The surface that this nanobody covers on its target, a GNAT family acetyltransferase from Gammaproteobacteria, is made up of a helix and the strands beside it. It offers aromatic and aliphatic side chains, polar amides and a stretch of accessible backbone.

Target sequence: MSQIPSVTIKPINWKETLPLRHKVLWPDKPVGFCLVDGDESAWHLGAYLDETMVGVASVFALGEQARLRKFAVDPEHQNKGIGSQMLTFIINALRQQGTVSTFWCDARESASAVYQRVGMKKYGERFFKGDIPYFKMSMSIK

Starting nanobody: QVQLVESGGGLVQAGGSLRLSCAASGSDLRLFLMGWYRQAPGKQRELVAAIYLFGTIKYADSVKGRFTLSRDNAKNTVYLQMNSLKPEDTAVYYCNVYYYEDYWGQGTQVTVSS

Modelled complex:
């Protein structure tokens, strides 16, 4: 078994999300393309190895639902459990707060496994963003 | 690990004011789940005021309009301004932060005399 590195997960401001959003999600677009409506009032997280940010995630409140957006792990650190550690941190914090009943996201079909490992399930039908297949994924927060 | 430093408790006459402070240290964190709980003798610890994940502040009904929670993010510090104090507010006040797990301060006594 490979050893899973332990990351430190910290709240960050929305501007600090932009380098990894750009590098991982839209490297060929201007940085401004990486902005998300509502960023200023959302909860943003960075995952760190030795002061280097290697992952980013953003969580948006919509009533009693929390939506994960722009979840990205640096390609050089993928498949090392960092995504699962970030999702687990988010889920535990949402449970602690106790005001959210549902945690959900639009997940690329090819990336479903990381969400399934933390207990999220596909729902609804497959859909496409451009040519890329997606499912909605959710879990109850109780 | 997170360490909490509380200050500002004491003895005050009814109608008076106190300001509690709680600084979280141990790392450079911008924490959202920070707040104050209180426990009177023989009673369960209860929420007084807290800042939630998305920046919303929740107050117990018994303190709304009298207590104000504020935060200095640069210092990882929350403040509880307690105005129009009543003898019923007498309790040990505990600072709480959630970061992977709950951290609690040692508590500061607030005593409101009639």
């Amino acid at each position: 078994m490979s050893q899973i590195p332990s990351v430190t997960i910290k709240p960050i401001n929305w501007k600090e999300t932009l380098p990894l959003r750009h590098k991982v999600l839209w490297p060929d677009k201007p940085v401004g393309f990486c902005l998300v409506d509502g960023d200023e009032s959302a909860w943003h997280l960075g995952a760190y190895l030795d002061e280097t940010m290697v992952g980013v995630a953003s969580v948006f409140a919509l009533g009693e639902q929390a939506r994960l957006r722009k979840f990205a792990v640096d390609p050089e650190h993928q498949n090392k459990g960092i995504g699962s550690q970030m999702l687990t941190f988010i889920i535990n914090a949402l449970r602690q707060q106790g005001t959210v009943s549902t945690f959900w996201c639009d997940a690329r079909e090819s990336a479903s496994a990381v969400y399934q490992r933390v207990g999220m399930k596909k729902y609804g039908e497959r859909f496409f963003k451009g040519d890329i297949p997606y499912f909605k994924m959710s879990m109850s927060i109780k | 690990q997170v360490q909490l430093v509380e200050s500002g408790g004491g003895l005050v006459q009814a109608g008076g004011s106190l300001r509690l402070s709680c600084a979280a240290s141990g790392s450079d964190l911008r924490l959202f789940l920070m707040g104050w709980y209180r426990q009177a003798p023989g009673k369960q610890r209860e929420l007084v005021a807290a800042i939630y994940l998305f920046g919303t502040i929740k107050y117990a009904d018994s303190v709304k309009g009298r207590f104000t929670l504020s935060r200095d993010n640069a210092k990882n510090t929350v403040y509880l301004q307690m105005n129009s104090l009543k003898p019923e507010d007498t309790a040990v006040y505990y600072c709480n932060v959630y970061y992977y797990e709950d951290y609690w301060g040692q508590g500061t006594q607030v005593t409101v005399s009639s």

Whatever is said here about binding rests on scoring the interfaces of predicted structures, so neither the structures nor the outcomes are measured. Residues are numbered sequentially along each chain, not by an antibody scheme. Every mutation is in the binder, and each variant is made from and compared with the reference, the best design so far.

## Variant 1: L33I

In CDR1, binder L33 rests against Q96 and Q97 of the target helix. With isoleucine there, the variant scores below the reference. I33 keeps only target Q97, while binder D28 gains a salt bridge to target K10 and binder F32 reaches target L45. Branching next to the backbone may suit this spot poorly.

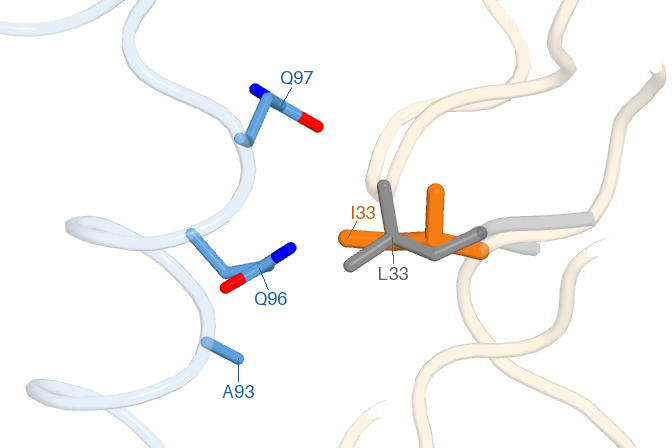
L33I beside target A93, Q96 and Q97, with the old side chain gray, the new one orange and target residues blue. Here and below, any dashes link polar atoms that lie close in one sampled model; the text goes by what most predictions agree on, which may be fewer bonds.

## Variant 2: Y99L

Binder Y99, in CDR3, hydrogen-bonds to the backbone of target I9 and lies against target F89. Leucine brings a large predicted loss. The model cannot place the binder reliably, perhaps because leucine supplies neither a hydroxyl nor an aromatic ring.

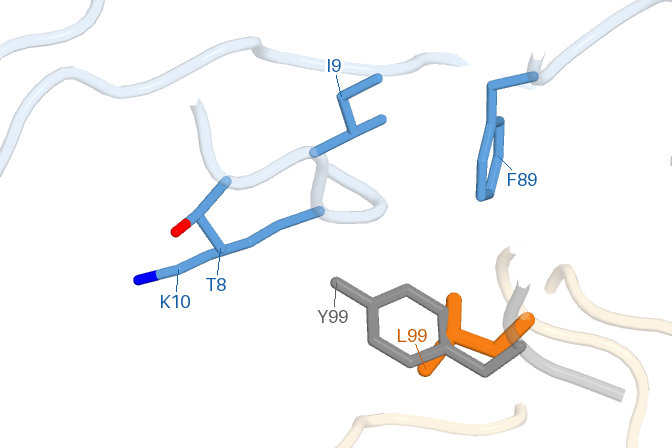
Y99L with target T8, I9, K10 and F89.

## Variant 3: L33V

Valine shortens the binder side chain that meets target Q96 and Q97. Predicted affinity falls sharply. No dependable pose emerges, so there are no new contacts to explain the drop.

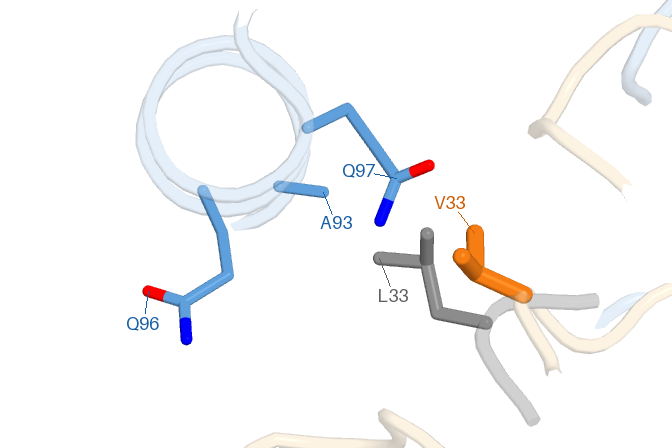
L33V near target A93, Q96 and Q97.

## Variant 4: D102N

In CDR3, an amide replaces the carboxylate of binder D102, which hydrogen-bonds to target Q96. Predicted affinity rises, and this variant becomes the reference. N102 bonds to the same partner, so the benefit may come from the lower cost of drawing a neutral group out of water.

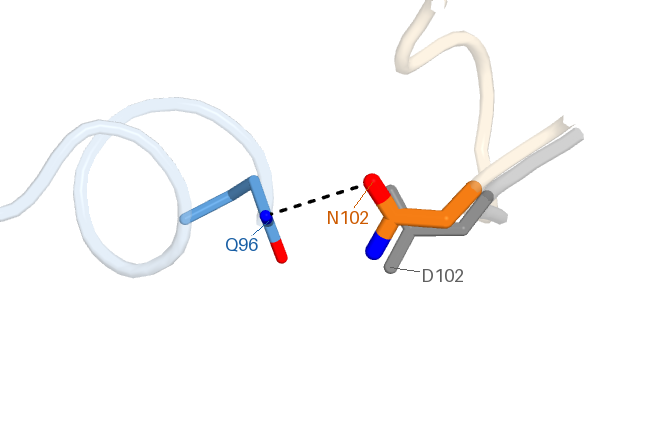
D102N next to target Q96.

## Variant 5: F32V and L33S

Two CDR1 side chains shrink. In the current reference, binder F32 touches target P11, and binder L33 touches target Q96 and Q97. The variant scores about level, and the reference stays. V32 meets target W43 and F89, while S33 has no consistent partner. One change may offset the other, but the pair cannot establish that.

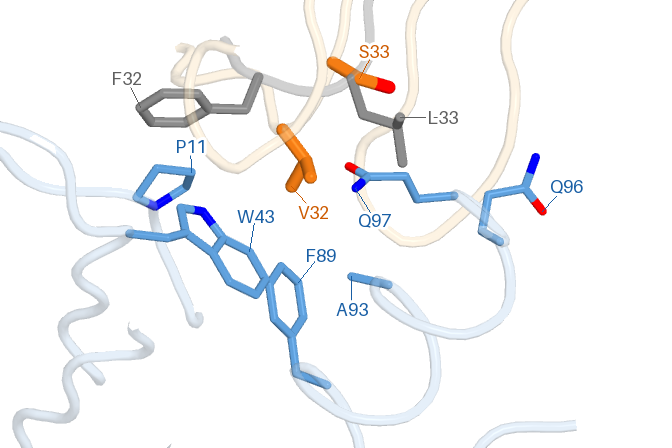
F32V and L33S among target P11, W43, F89, Q96 and Q97.

## Variant 6: Y98N

Binder Y98, in CDR3, lies along the target helix at A93 and Q96. With asparagine, the design is much less likely to bind, by the model. Its placement is uncertain, and a small polar group plausibly cannot cover the helix as the ring does.

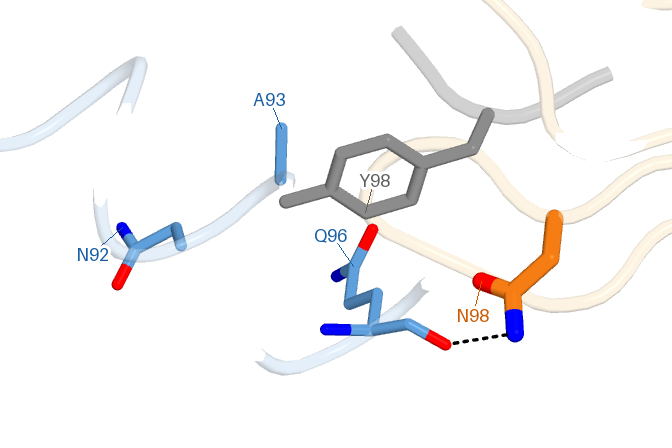
Y98N beside target N92, A93 and Q96.

## Variant 7: Y52L and L53I

In CDR2, binder Y52 contacts target Q97 and T99. Binder L53 sits among target W43, A93, L94 and Q97, with a backbone hydrogen bond to the last. The pair gives a predicted gain, and both mutations join the reference. L52 touches only target Q97, I53 keeps all of leucine's contacts, and binder F32 adds target A93. A closer fit is plausible, though neither mutation can be credited alone.

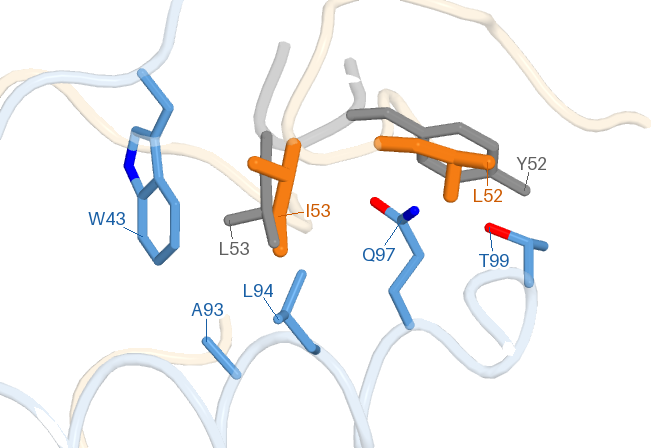
Y52L and L53I with target W43, A93, L94, Q97 and T99.

## Variant 8: F32S and Y98M

Binder F32 now touches target P11, W43, F89 and A93, while binder Y98 covers target N92, A93 and Q96. With serine and methionine in their places, the variant scores far below the reference. No reliable complex is predicted. Losing two rings probably removes too much packing, in unknown shares.

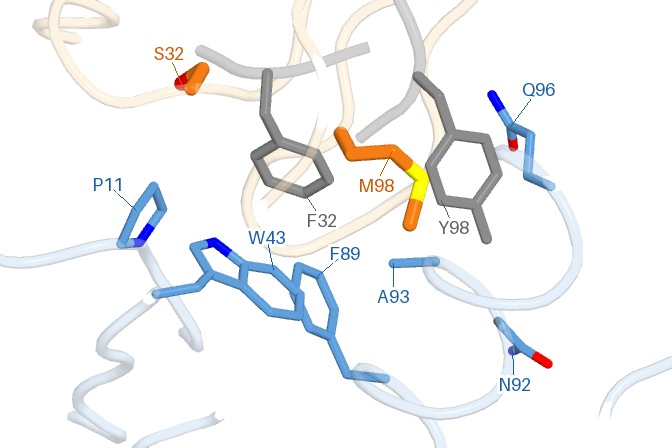
F32S and Y98M amid target P11, W43, F89, N92, A93 and Q96.

## Variant 9: F54G

Glycine removes the CDR2 ring that binder F54 sets against target strand residues W43, V59, F60 and A61. The predicted loss is large. G54 only grazes target S41 and A61. Binder F32 also loses target P11, F89 and A93, though binder L33 picks up the last. The ring seems to anchor more than its own loop.

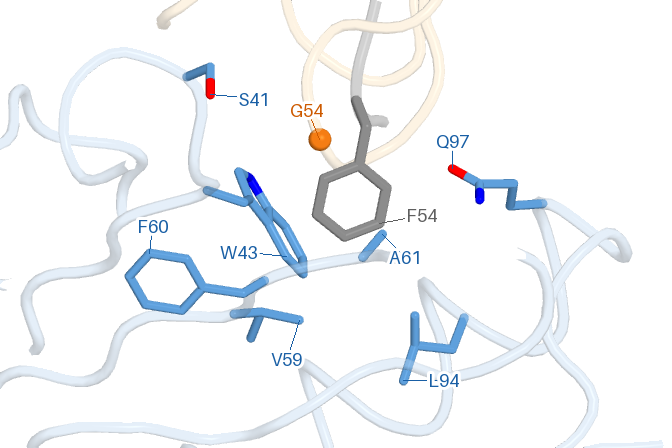
F54G with target S41, W43, V59, F60 and A61.

## Variant 10: Y100I

Like its CDR3 neighbor Y99, binder Y100 hydrogen-bonds to the target's I9 backbone and contacts target F89. With isoleucine, predicted affinity falls steeply. I100 retains the packing contact but not the bond, suggesting that hydrophobicity cannot replace tyrosine's reach and hydroxyl.

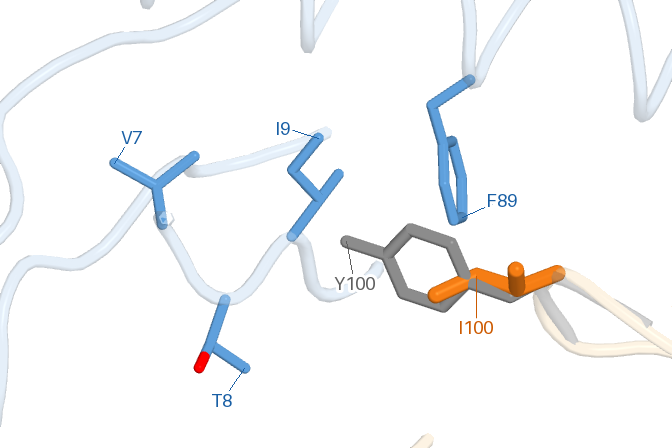
Y100I near target V7, T8, I9 and F89.

## Variant 11: Y98G and Y100Q

Binder Y98 covers target N92, A93 and Q96, and binder Y100 engages target I9 and F89. Changing them to glycine and glutamine makes binding far less likely, by the model. The pose is unresolved, which fits the earlier signs that each tyrosine matters.

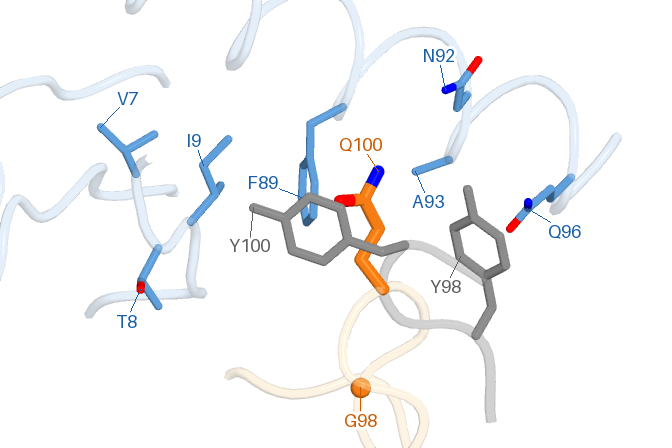
Y98G and Y100Q with target I9, F89, N92, A93 and Q96.

## Variant 12: L33T and Y99M

Threonine replaces binder L33, against target Q96 and Q97, and methionine replaces binder Y99, at target I9 and F89. A large predicted loss follows, with no trustworthy pose. Methionine cannot reproduce tyrosine's hydrogen bonding, but either mutation could be responsible.

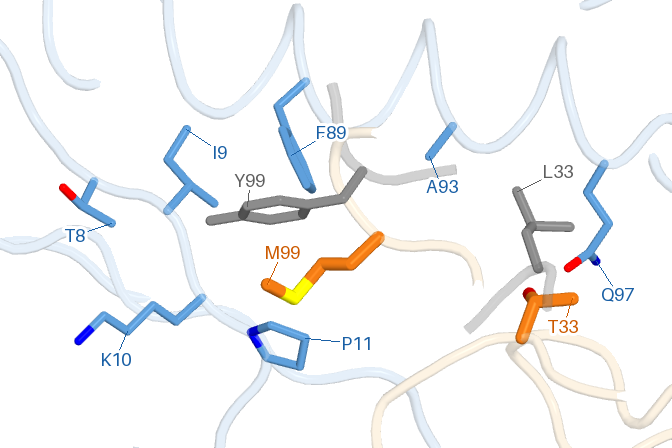
L33T and Y99M near target I9, F89, A93 and Q97.

## Variant 13: L33E

Glutamate brings a charge to where binder L33 meets target Q96 and Q97. This variant scores far below the reference. E33 keeps only target Q97. Binder L52 gains target T99, but binder F32 and I53 lose target A93 and L94, respectively. A partly buried carboxylate may unsettle the packing along the helix.

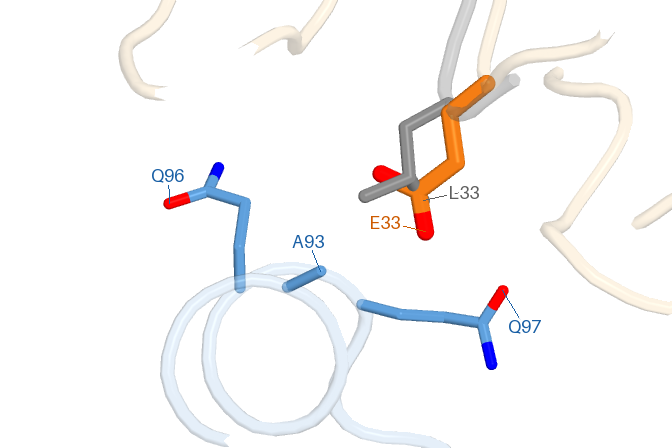
L33E beside target A93, Q96 and Q97.

## Variant 14: F32W and Y100D

Tryptophan enlarges binder F32, among target P11, W43, F89 and A93, while aspartate replaces binder Y100, at target I9 and F89. Predicted affinity falls a long way. W32 holds only target P11, and D100 makes no lasting contact. Both sites lose partners, so both may contribute.

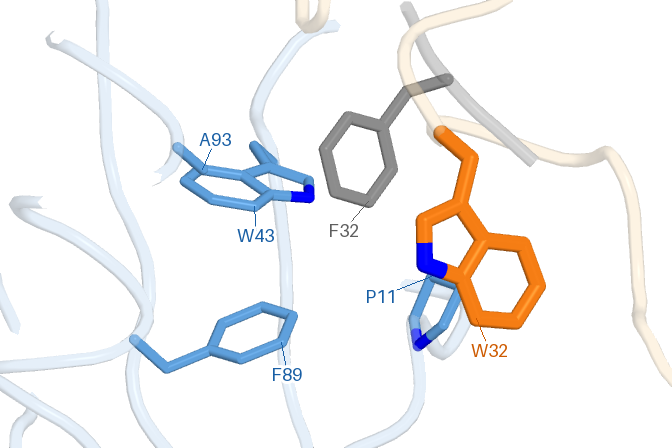
F32W with target P11, W43, F89 and A93.

## Variant 15: F32Y and I53F

Binder F32, touching target P11, W43, F89 and A93, gains a hydroxyl. Binder I53, touching target W43, A93, L94 and Q97, becomes aromatic. The result is a predicted loss. F53 preserves its partners and backbone hydrogen bond, whereas Y32 keeps only target P11. That points toward F32Y without isolating it.

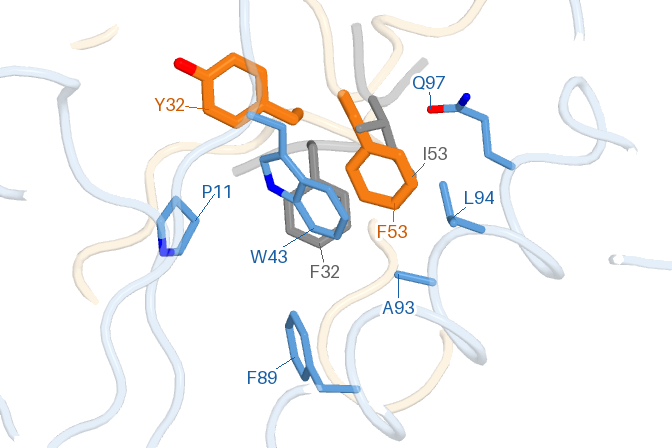
F32Y and I53F among target P11, W43, F89, A93, L94 and Q97.

## Variant 16: L29F

Binder L29, in CDR1, leans on target K10. With phenylalanine, the variant scores above the reference and replaces it. F29 spans target K10 and P11, probably because a broad ring can lie against both the lysine's hydrocarbon stem and the proline.

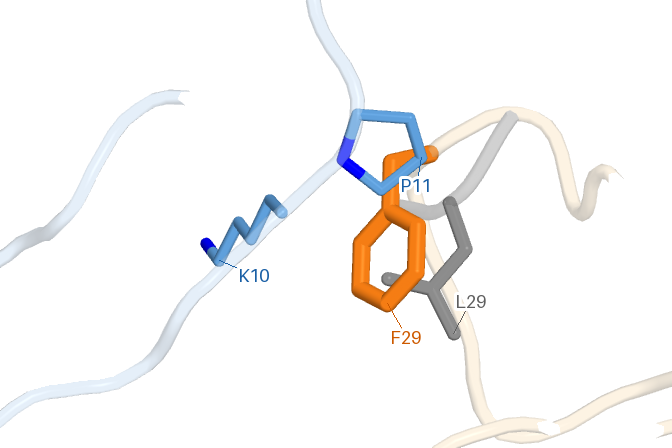
L29F beside target K10 and P11.

## Variant 17: F32W

Tryptophan is now the sole change, replacing binder F32 among target P11, W43, F89 and A93. Predicted affinity falls sharply. W32 keeps only target P11 and W43. Binder F29 loses both its partners, although binder R30 gains target P11 and a salt bridge to target E16. The larger rigid ring appears to rearrange CDR1.

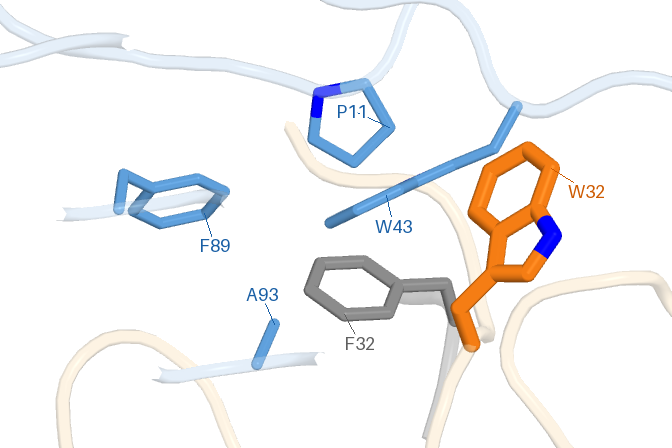
F32W amid target P11, W43, F89 and A93.

## Variant 18: F32R

Arginine takes the place of binder F32 against target P11, W43, F89 and A93. Predicted affinity is essentially unchanged, and the reference stands. R32 touches target P11 and W43 and hydrogen-bonds to the backbone of target A42. Its flexibility and new bond may make up for the lost packing.

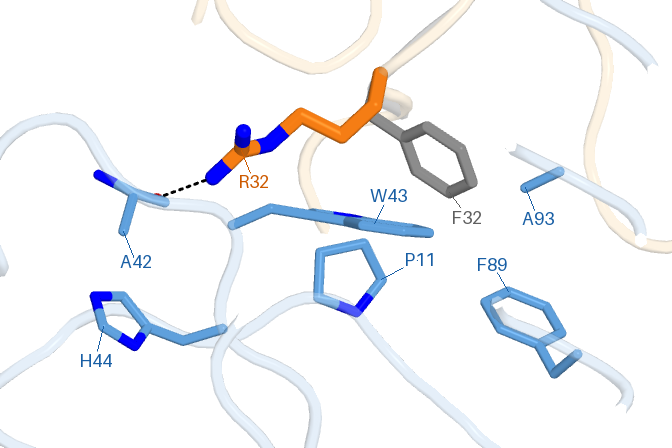
F32R with target P11, A42, W43, F89 and A93.

## The design and its site

The best design overall carries L29F, Y52L, L53I and D102N. It scores far above the starting nanobody, and its interface is predicted with confidence.

Final sequence: QVQLVESGGGLVQAGGSLRLSCAASGSDFRLFLMGWYRQAPGKQRELVAAILIFGTIKYADSVKGRFTLSRDNAKNTVYLQMNSLKPEDTAVYYCNVYYYENYWGQGTQVTVSS

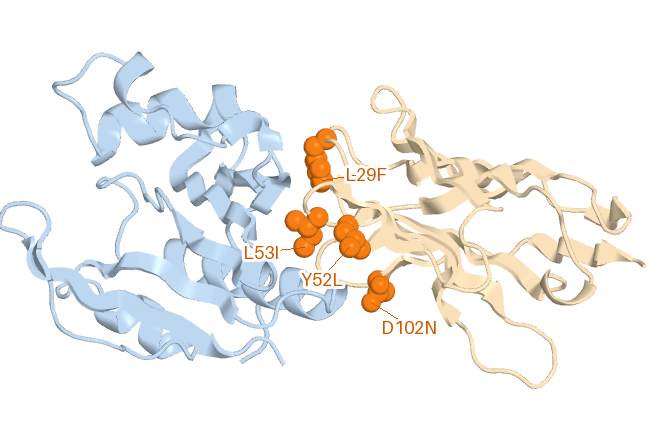
The whole final complex, with the target pale blue, the binder pale orange and side chains that differ from the start as orange spheres.

On this target, the predictions favor aromatic anchors. Binder F54 covers the hydrophobic strands around target W43, and binder Y98 covers the helix. Binder Y99 and Y100 pair contact with target F89 with hydrogen bonds to the target's I9 backbone. Every variant that removes one of these four rings suffers a large predicted loss.

Around the anchors, the model prefers phenylalanine at binder position 29, the leucine and isoleucine pair at 52 and 53, and a neutral amide at 102. Leucine is the safest choice at binder position 33, although serine is tolerated alongside F32V. Binder position 32 accepts phenylalanine or flexible arginine. The predictions argue against tryptophan at 32, against isoleucine, valine or glutamate at 33, and against trading any anchor ring for a nonaromatic side chain.